Q: The target is a DUF6527 family protein from Cytophagales: MKRLRQWWNRWLVFTGQRLPSYSYQYVSDFPDARQVHTVYLLGKPGREWLVGFLCPCNCGQFIELSLLPTTKPRWKLAVHANEDTVSLRPSVWRTVGCRSHFFLTNGLIKWC

The starting nanobody, numbered sequentially along its chain, is: EVQLVESGGGLVQAGGSLRLSCVASGITISRRLLAWYRQPPGNERDWVATIYRHLIFYADSVKGRFTVSRDNAKNTLYLQMNSLEPEDTATYYCWDFATDIWGQGTLVTVSS

Backbone model:
């Protein structure tokens, strides 16, 4: 059952036995109080404009990425509703600040 | 009740400039995702520009010629259109993402 598996995975993350997985949440405005390990999707299913989440390096920066095909840079979003996760491509490479470079794939951060 | 009212359309010669206004009521525009769209005669509605908080995005066809701004005190969104071309002839619409409400539109005609 999906709910029991999700609960068990949260329990394992709480105990430190698994890496935290990023979940997603659709919003009409990015919240001021932002949850760690949460990808905010500004939009509706099938019509997403921006993606926002706290940088996985824990620097406190909120990363905002454009999904619009006419912007540069631009990201492609995959929503994995059955797993309550998302993927982004290409990688996120911050050229200032913490200079973090990573992929978000199936809710997991892969550092570059 | 949310209302968006566009104004400022008219006839202008190629190479000219025009400033469109979108006065909002029932919402506060400062934090909202708002967009300009246009519908050329006999064609589908095309995206022109989007503003969300401090972020502004433009379609490639208008980048460098059009500028979006807002006046929070007047609750008004602006579209400054410079270097107008006959291909810019369209009815221009203001759109609010959160409510999916459109204005009535304002016609811009660019003559050669």
């Amino acid at each position: 059952m999906k709910r029991l598996r999700q609960w068990w995975n949260r329990w394992l993350v709480f105990t430190g036995q698994r890496l935290p997985s990023y979940s997603y949440q659709y919003v009409s405005d990015f919240p001021d109080a932002r949850q760690v390990h949460t990808v905010y999707l500004l939009g509706k299913p099938g019509r997403e404009w921006l993606v926002g989440f706290l940088c996985p390096c824990n620097c406190g920066q909120f990363i905002e990425l454009s999904l619009l095909p006419t912007t540069k840079p631009r990201w492609k979003l995959a929503v994995h509703a059955n797993e309550d996760t998302v993927s982004l491509r290409p990688s996120v490479w911050r050229t200032v600040g913490c200079r973090s470079h990573f992929f978000l794939t199936n809710g997991l951060i892969k550092w570059c | 009740e949310v209302q968006l009212v566009e104004s400022g359309g008219g006839l202008v010669q190629a190479g000219g400039s025009l400033r469109l206004s979108c006065v909002a009521s029932g919402i506060t525009i400062s934090r909202r995702l708002l967009a300009w769209y246009r519908q050329p005669p006999g064609n589908e509605r095309d995206w022109v520009a989007t503003i969300y908080r401090h972020l502004i995005f433009y379609a490639d066809s208008v980048k460098g010629r059009f500028t979006v701004s807002r006046d929070n005190a007047k609750n008004t969104l602006y579209l400054q259109m410079n270097s107008l071309e006959p291909e810019d002839t369209a009815t221009y619409y203001c759109w609010d993402f959160a409510t999916d409400i459109w204005g009535q539109g304002t016609l811009v005609t660019v003559s050669s």

A: All structures and binding effects here are computed predictions, not measurements.

Q: What does the first candidate, L33Q+Y52F, do?

A: It is expected to reduce affinity sharply. The binder's Leu33, in CDR1, rests against target Leu42 and Trp49, while its Tyr52, in CDR2, hydrogen-bonds to target Asp29 and the Phe30 backbone. Glutamine adds polarity and phenylalanine removes a hydroxyl. No reliable pose emerges, and either change could be responsible.

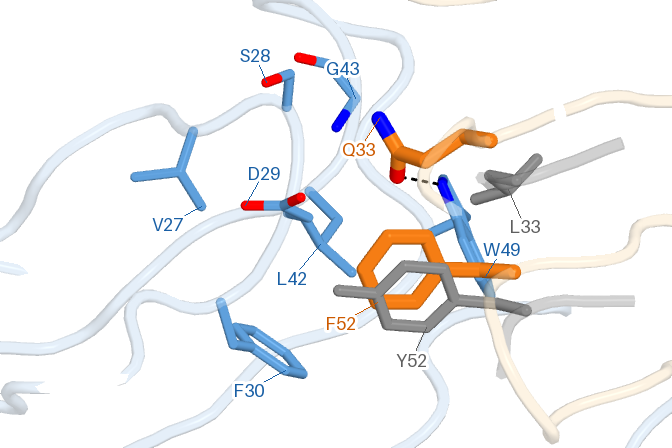
L33Q+Y52F near target Asp29, Phe30, Leu42 and Trp49, with old side chains gray, new ones orange and target residues blue. Only one of the repeated predictions is pictured each time, with dashes for its possible hydrogen bonds; the text counts only contacts that most of the models share.

Q: And L33F alone?

A: A large reduction in affinity is expected, with no dependable placement of the binder. Phenylalanine is still hydrophobic, but its ring may fit poorly between target Leu42 and Trp49.

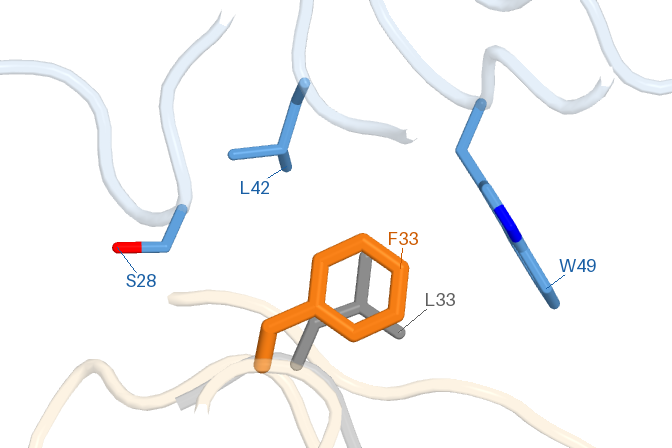
L33F beside target Ser28, Leu42 and Trp49.

Q: What about F57Q in CDR2?

A: This is expected to reduce affinity greatly. The binder's Phe57 lies across target Leu50, Ser66, Leu68 and Thr71. A polar amide probably cannot cover those leucines as the ring does, and the pose becomes uncertain.

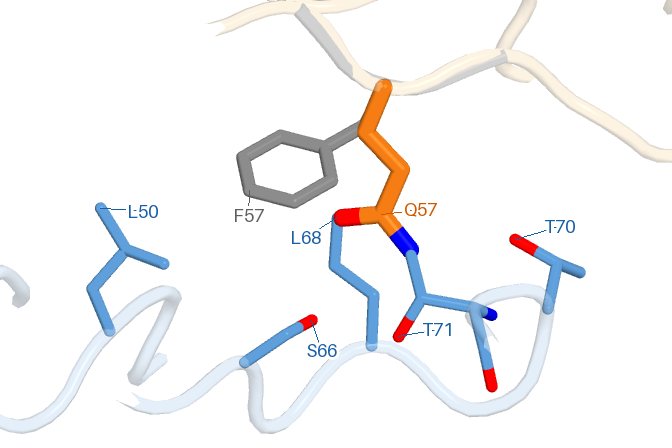
F57Q laid onto the earlier pose, near target Leu50, Ser66, Leu68 and Thr71.

Q: How does R53I fare?

A: Expected affinity falls steeply. The binder's Arg53, in CDR2, forms a salt bridge with target Asp29 and a hydrogen bond to the Phe30 backbone. Isoleucine can make neither, and no convincing pose remains. Those bonds apparently outweigh any repulsion from the target's nearby Arg34.

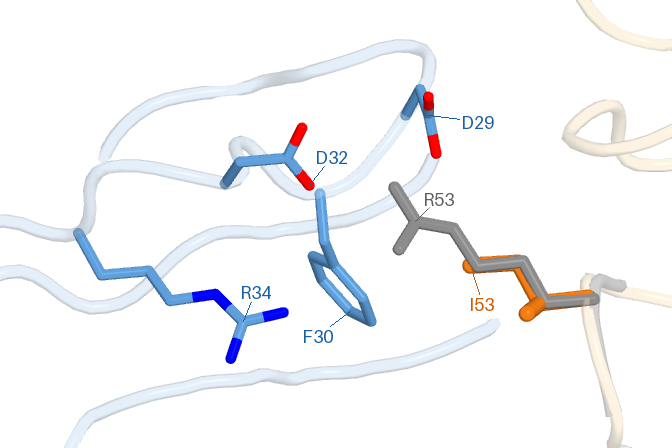
R53I laid onto the earlier pose, near target Asp29, Phe30 and Arg34.

Q: What happens with R31L in CDR1?

A: The substitution is expected to reduce affinity severely. The binder's Arg31 pairs with target Asp29 and Asp32. Leucine offers these carboxylates no counter-charge, which may be why the complex cannot be modelled reliably.

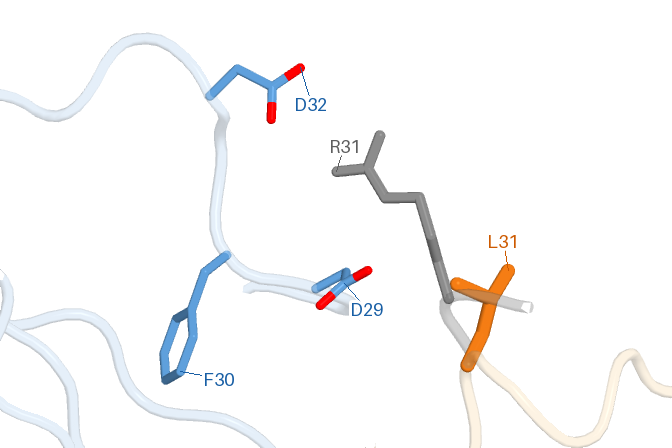
R31L beside target Asp29, Phe30 and Asp32.

Q: And Y52F+L55V, both in CDR2?

A: Together they are expected to reduce affinity considerably. The binder loses the hydroxyl of Tyr52, and valine shortens its Leu55, which touches target Leu50. With two changes and no trustworthy pose, the cause stays open.

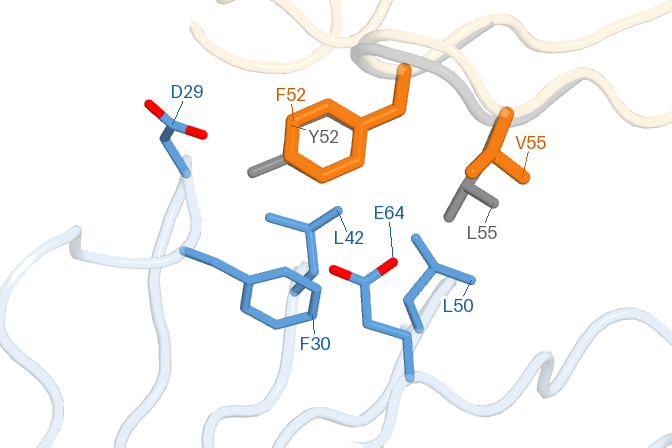
Y52F+L55V laid onto the earlier pose, near target Asp29, Phe30 and Leu50.

Q: What does R31E do?

A: A steep drop in affinity is expected. Glutamate puts a negative charge where the binder's arginine bridged target Asp29 and Asp32, probably turning attraction into repulsion. The binder finds no settled position.

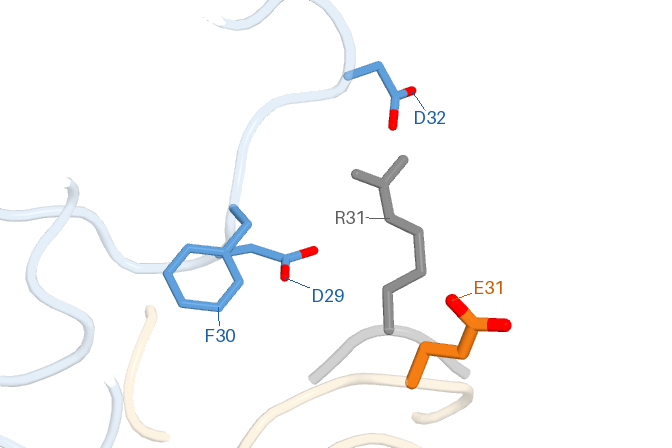
R31E near target Asp29 and Asp32.

Q: What about T50A in CDR2?

A: It is expected to enhance affinity, and becomes the template, the design on which further substitutions build. The binder's Ala50 touches target Trp49 just as threonine did, while its Leu33 loses contact with target Leu42. The contacts do not explain the gain, though a small nonpolar group may sit more comfortably against the indole.

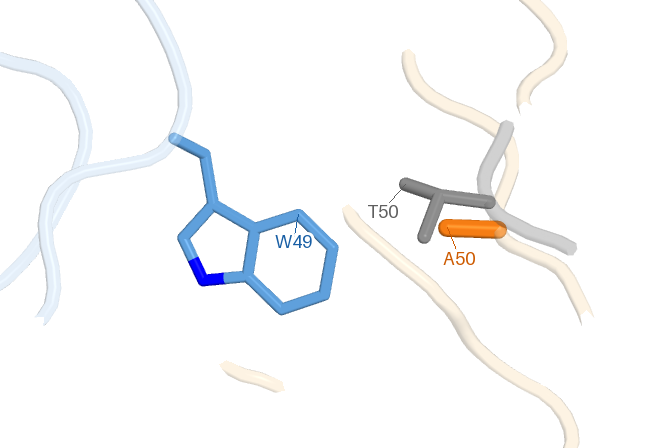
T50A beside target Trp49.

Q: How does S30E+F97L compare with that template?

A: The pair is expected to enhance affinity, and both substitutions carry forward. Binder position 30, in CDR1, makes no lasting contact as serine or glutamate. In CDR3, Leu97 keeps phenylalanine's contacts with target Ser28, Gly43 and Lys44 and adds Leu42. The binder's Leu33 also regains target Leu42, and its Asp100 meets target Lys44. Leucine may fit better, but neither substitution can take sole credit.

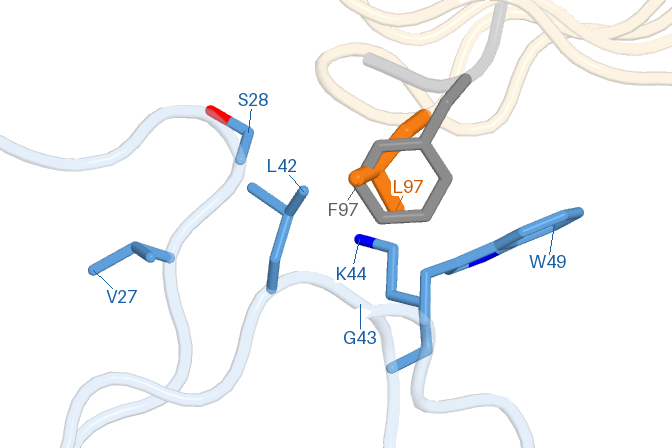
F97L among target Ser28, Leu42, Gly43 and Lys44.

Q: And Y52A?

A: Affinity is expected to fall sharply. Besides its hydrogen bonds, the binder's Tyr52 nestles against target Asp29, Phe30, Leu42 and Leu50. Alanine removes both ring and hydroxyl, probably leaving a gap, and no credible pose is found.

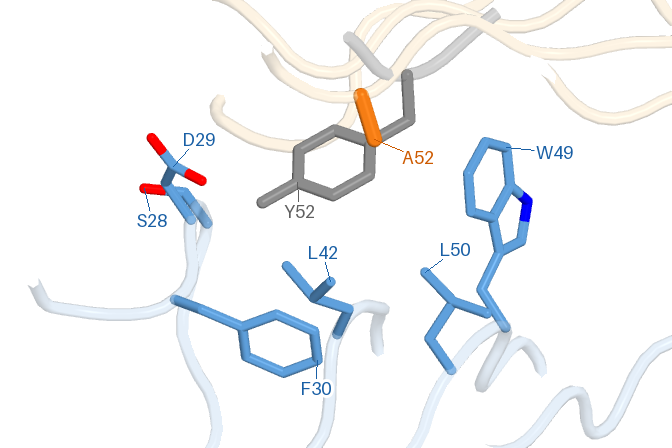
Y52A near target Asp29, Phe30, Leu42 and Leu50.

Q: What follows from W95Q in CDR3?

A: It is expected to reduce affinity. The binder's Trp95 leans on target Arg47 and Trp49, whereas glutamine only grazes Arg47. Binder Leu97 also loses target Ser28, Leu42 and Lys44, suggesting that the broad indole supports the neighbouring loop too.

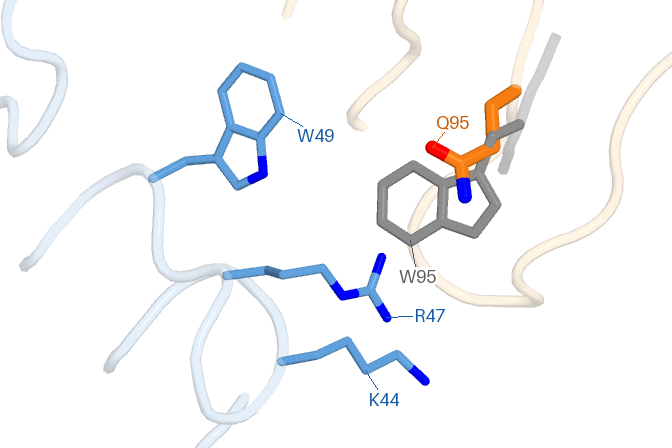
W95Q beside target Arg47 and Trp49.

Q: What about L97Q?

A: Enhanced affinity is expected, so this becomes the template. Leucine's packing against target Ser28, Leu42, Gly43 and Lys44 gives way to a hydrogen bond from the binder's backbone to Lys44, and binder Asp100 stops packing against that lysine. The new bond does not use glutamine's amide, so a flexible polar side chain may help indirectly, by letting the loop settle.

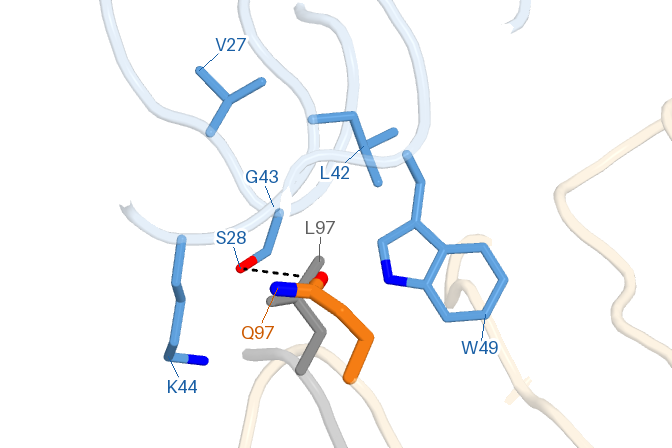
L97Q near target Ser28, Leu42, Gly43 and Lys44.

Q: Does A35S in CDR1 change anything?

A: Expected affinity is essentially unchanged, and the template keeps alanine. Either residue only brushes target Trp49, so the added hydroxyl seems to have little to act on.

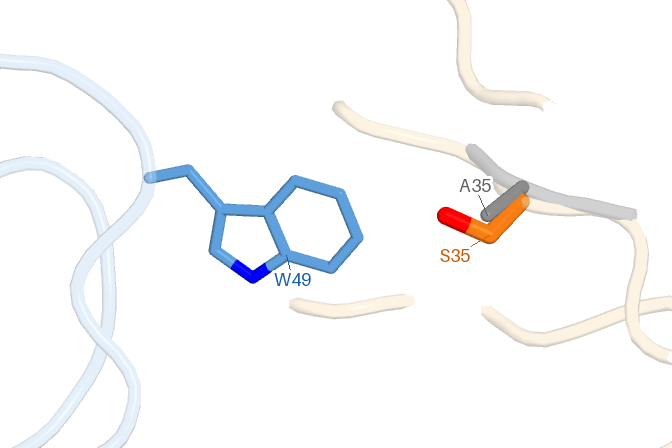
A35S near target Trp49.

Q: How does Q97Y fare?

A: This candidate is expected to reduce affinity greatly. Tyrosine lies against target Gly43 and Lys44 and hydrogen-bonds to their backbone, replacing the earlier bond to Lys44. However, the binder's Asp100 loses a salt bridge with target Arg47, and its framework Asp60 leaves target Thr70. The ring may gain local contacts by disturbing the wider fit.

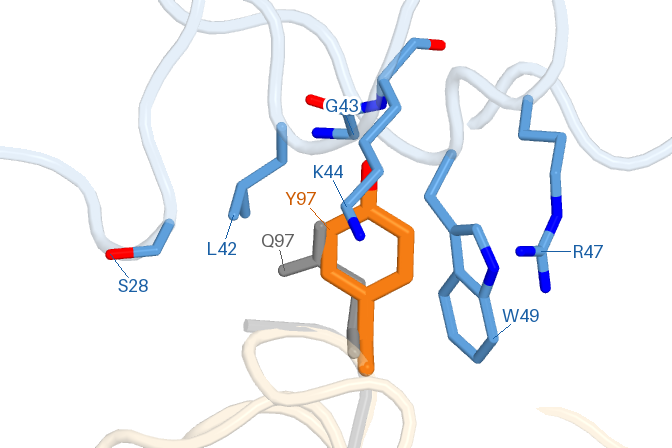
Q97Y beside target Gly43, Lys44 and Arg47.

Q: And F57L+A98L?

A: A large reduction in affinity is expected. Binder Leu57 keeps target Leu68 and Thr71 but trades Leu50 for Ser66. In CDR3, Leu98 retains alanine's backbone hydrogen bond to target Lys44 and adds contact with Ser28. Binder Tyr58, Asp60 and Lys63 all lose target Thr70. That edge of the interface may depend on the ring at 57, though A98L could contribute.

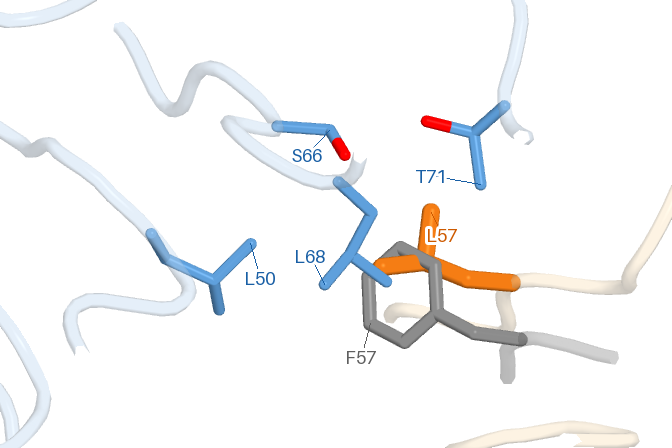
F57L near target Leu50, Ser66, Leu68 and Thr71.

Q: What does L33I+L55N do?

A: It is expected to reduce affinity substantially. Binder Ile33 still touches target Leu42 and Trp49, and Asn55 still touches target Leu50. Binder Lys63 gains packing against target Thr70, while the bridge from binder Asp100 to target Arg47 disappears. Altered branching, or an amide against a leucine, might be costly, but these modest contact changes hardly explain the loss.

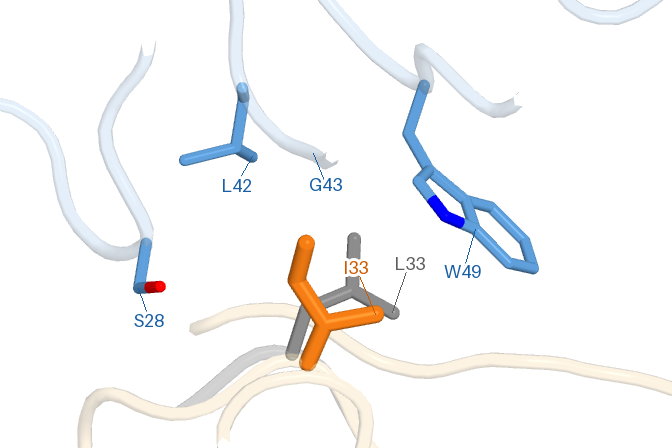
L33I beside target Leu42 and Trp49.

Q: What about R31P+A98S?

A: These substitutions are expected to reduce affinity. Binder Pro31 touches target Asp29 but forfeits both salt bridges, and Ser98 loses the backbone bond to target Lys44, only skimming it and Ser28. Binder Arg53 also loses its bond to target Phe30 and moves away from Arg34. The lost charge fits the other results at position 31, although serine may share the cost.

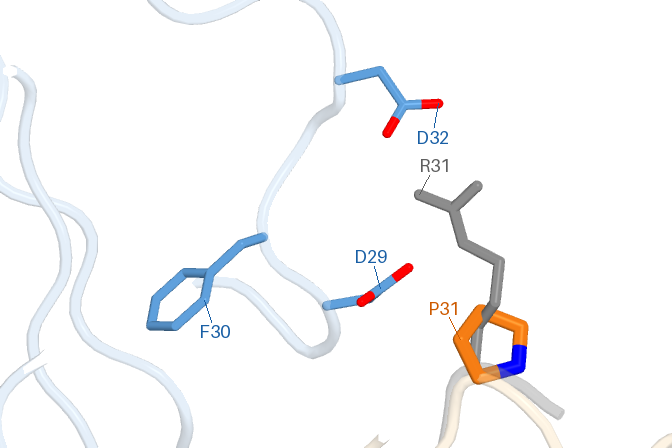
R31P near target Asp29, Phe30 and Asp32.

Q: And Q97W?

A: Expected affinity drops sharply. Tryptophan lies against target Ser28, Gly43 and Lys44 without the backbone hydrogen bond. Binder Leu33 loses target Leu42, and binder Asp100 loses its bridge to target Arg47. As with tyrosine, a bulky ring seems to displace useful contacts.

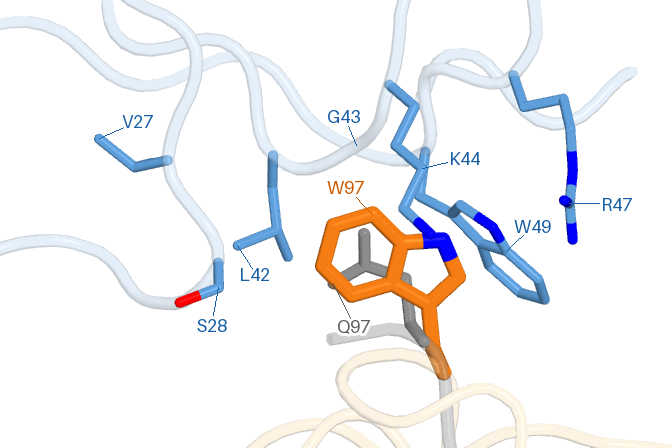
Q97W among target Ser28, Gly43, Lys44 and Arg47.

Q: How does Y52D fare?

A: It is expected to reduce affinity severely, and yields no reliable pose. Aspartate removes the ring that covers target Phe30, Leu42 and Leu50 and probably repels target Asp29.

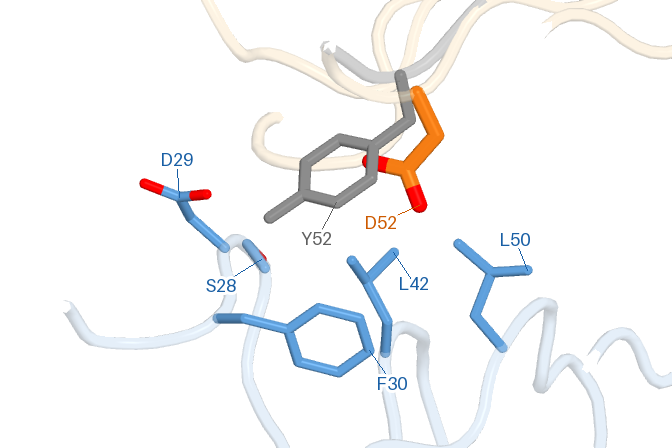
Y52D laid onto the earlier pose, near target Asp29, Phe30, Leu42 and Leu50.

Q: Which design comes out best overall?

A: The template carrying S30E+T50A+F97Q. Its interface is confidently modelled, and it is expected to enhance affinity greatly over the starting design. Its sequence is: EVQLVESGGGLVQAGGSLRLSCVASGITIERRLLAWYRQPPGNERDWVAAIYRHLIFYADSVKGRFTVSRDNAKNTLYLQMNSLEPEDTATYYCWDQATDIWGQGTLVTVSS

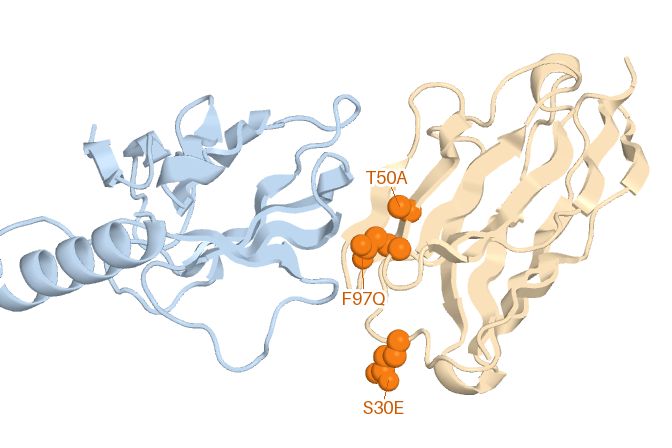
The final complex, with the target pale blue, the binder pale orange and side chains that differ from the start as orange spheres.

Q: What does this target want from a binder?

A: The predictions favor positive charge and hydrogen bonding at the target's Asp29, Phe30 and Asp32 loop, supplied by binder Arg31, Arg53 and Tyr52. On the target's hydrophobic patch of Leu42, Trp49, Leu50 and Leu68, they favor Tyr52, Phe57 and Trp95 as aromatic cover, Leu33 as a close fit and a small alanine at binder position 50. Binder Leu55 and framework Trp47 also cover this patch, though neither is varied alone.

In CDR3, they favor flexible, polar Gln97, in a loop whose backbone bonds to target Lys44 and whose Asp100 pairs with target Arg47. Binder position 35 tolerates alanine or serine, and the value of Glu30 remains unresolved.

The predictions argue against removing either arginine's charge, placing acids near target Asp29, swapping the binder's interface rings at 52, 57 or 95 for small or polar residues, and putting bulky aromatics at binder positions 33 or 97.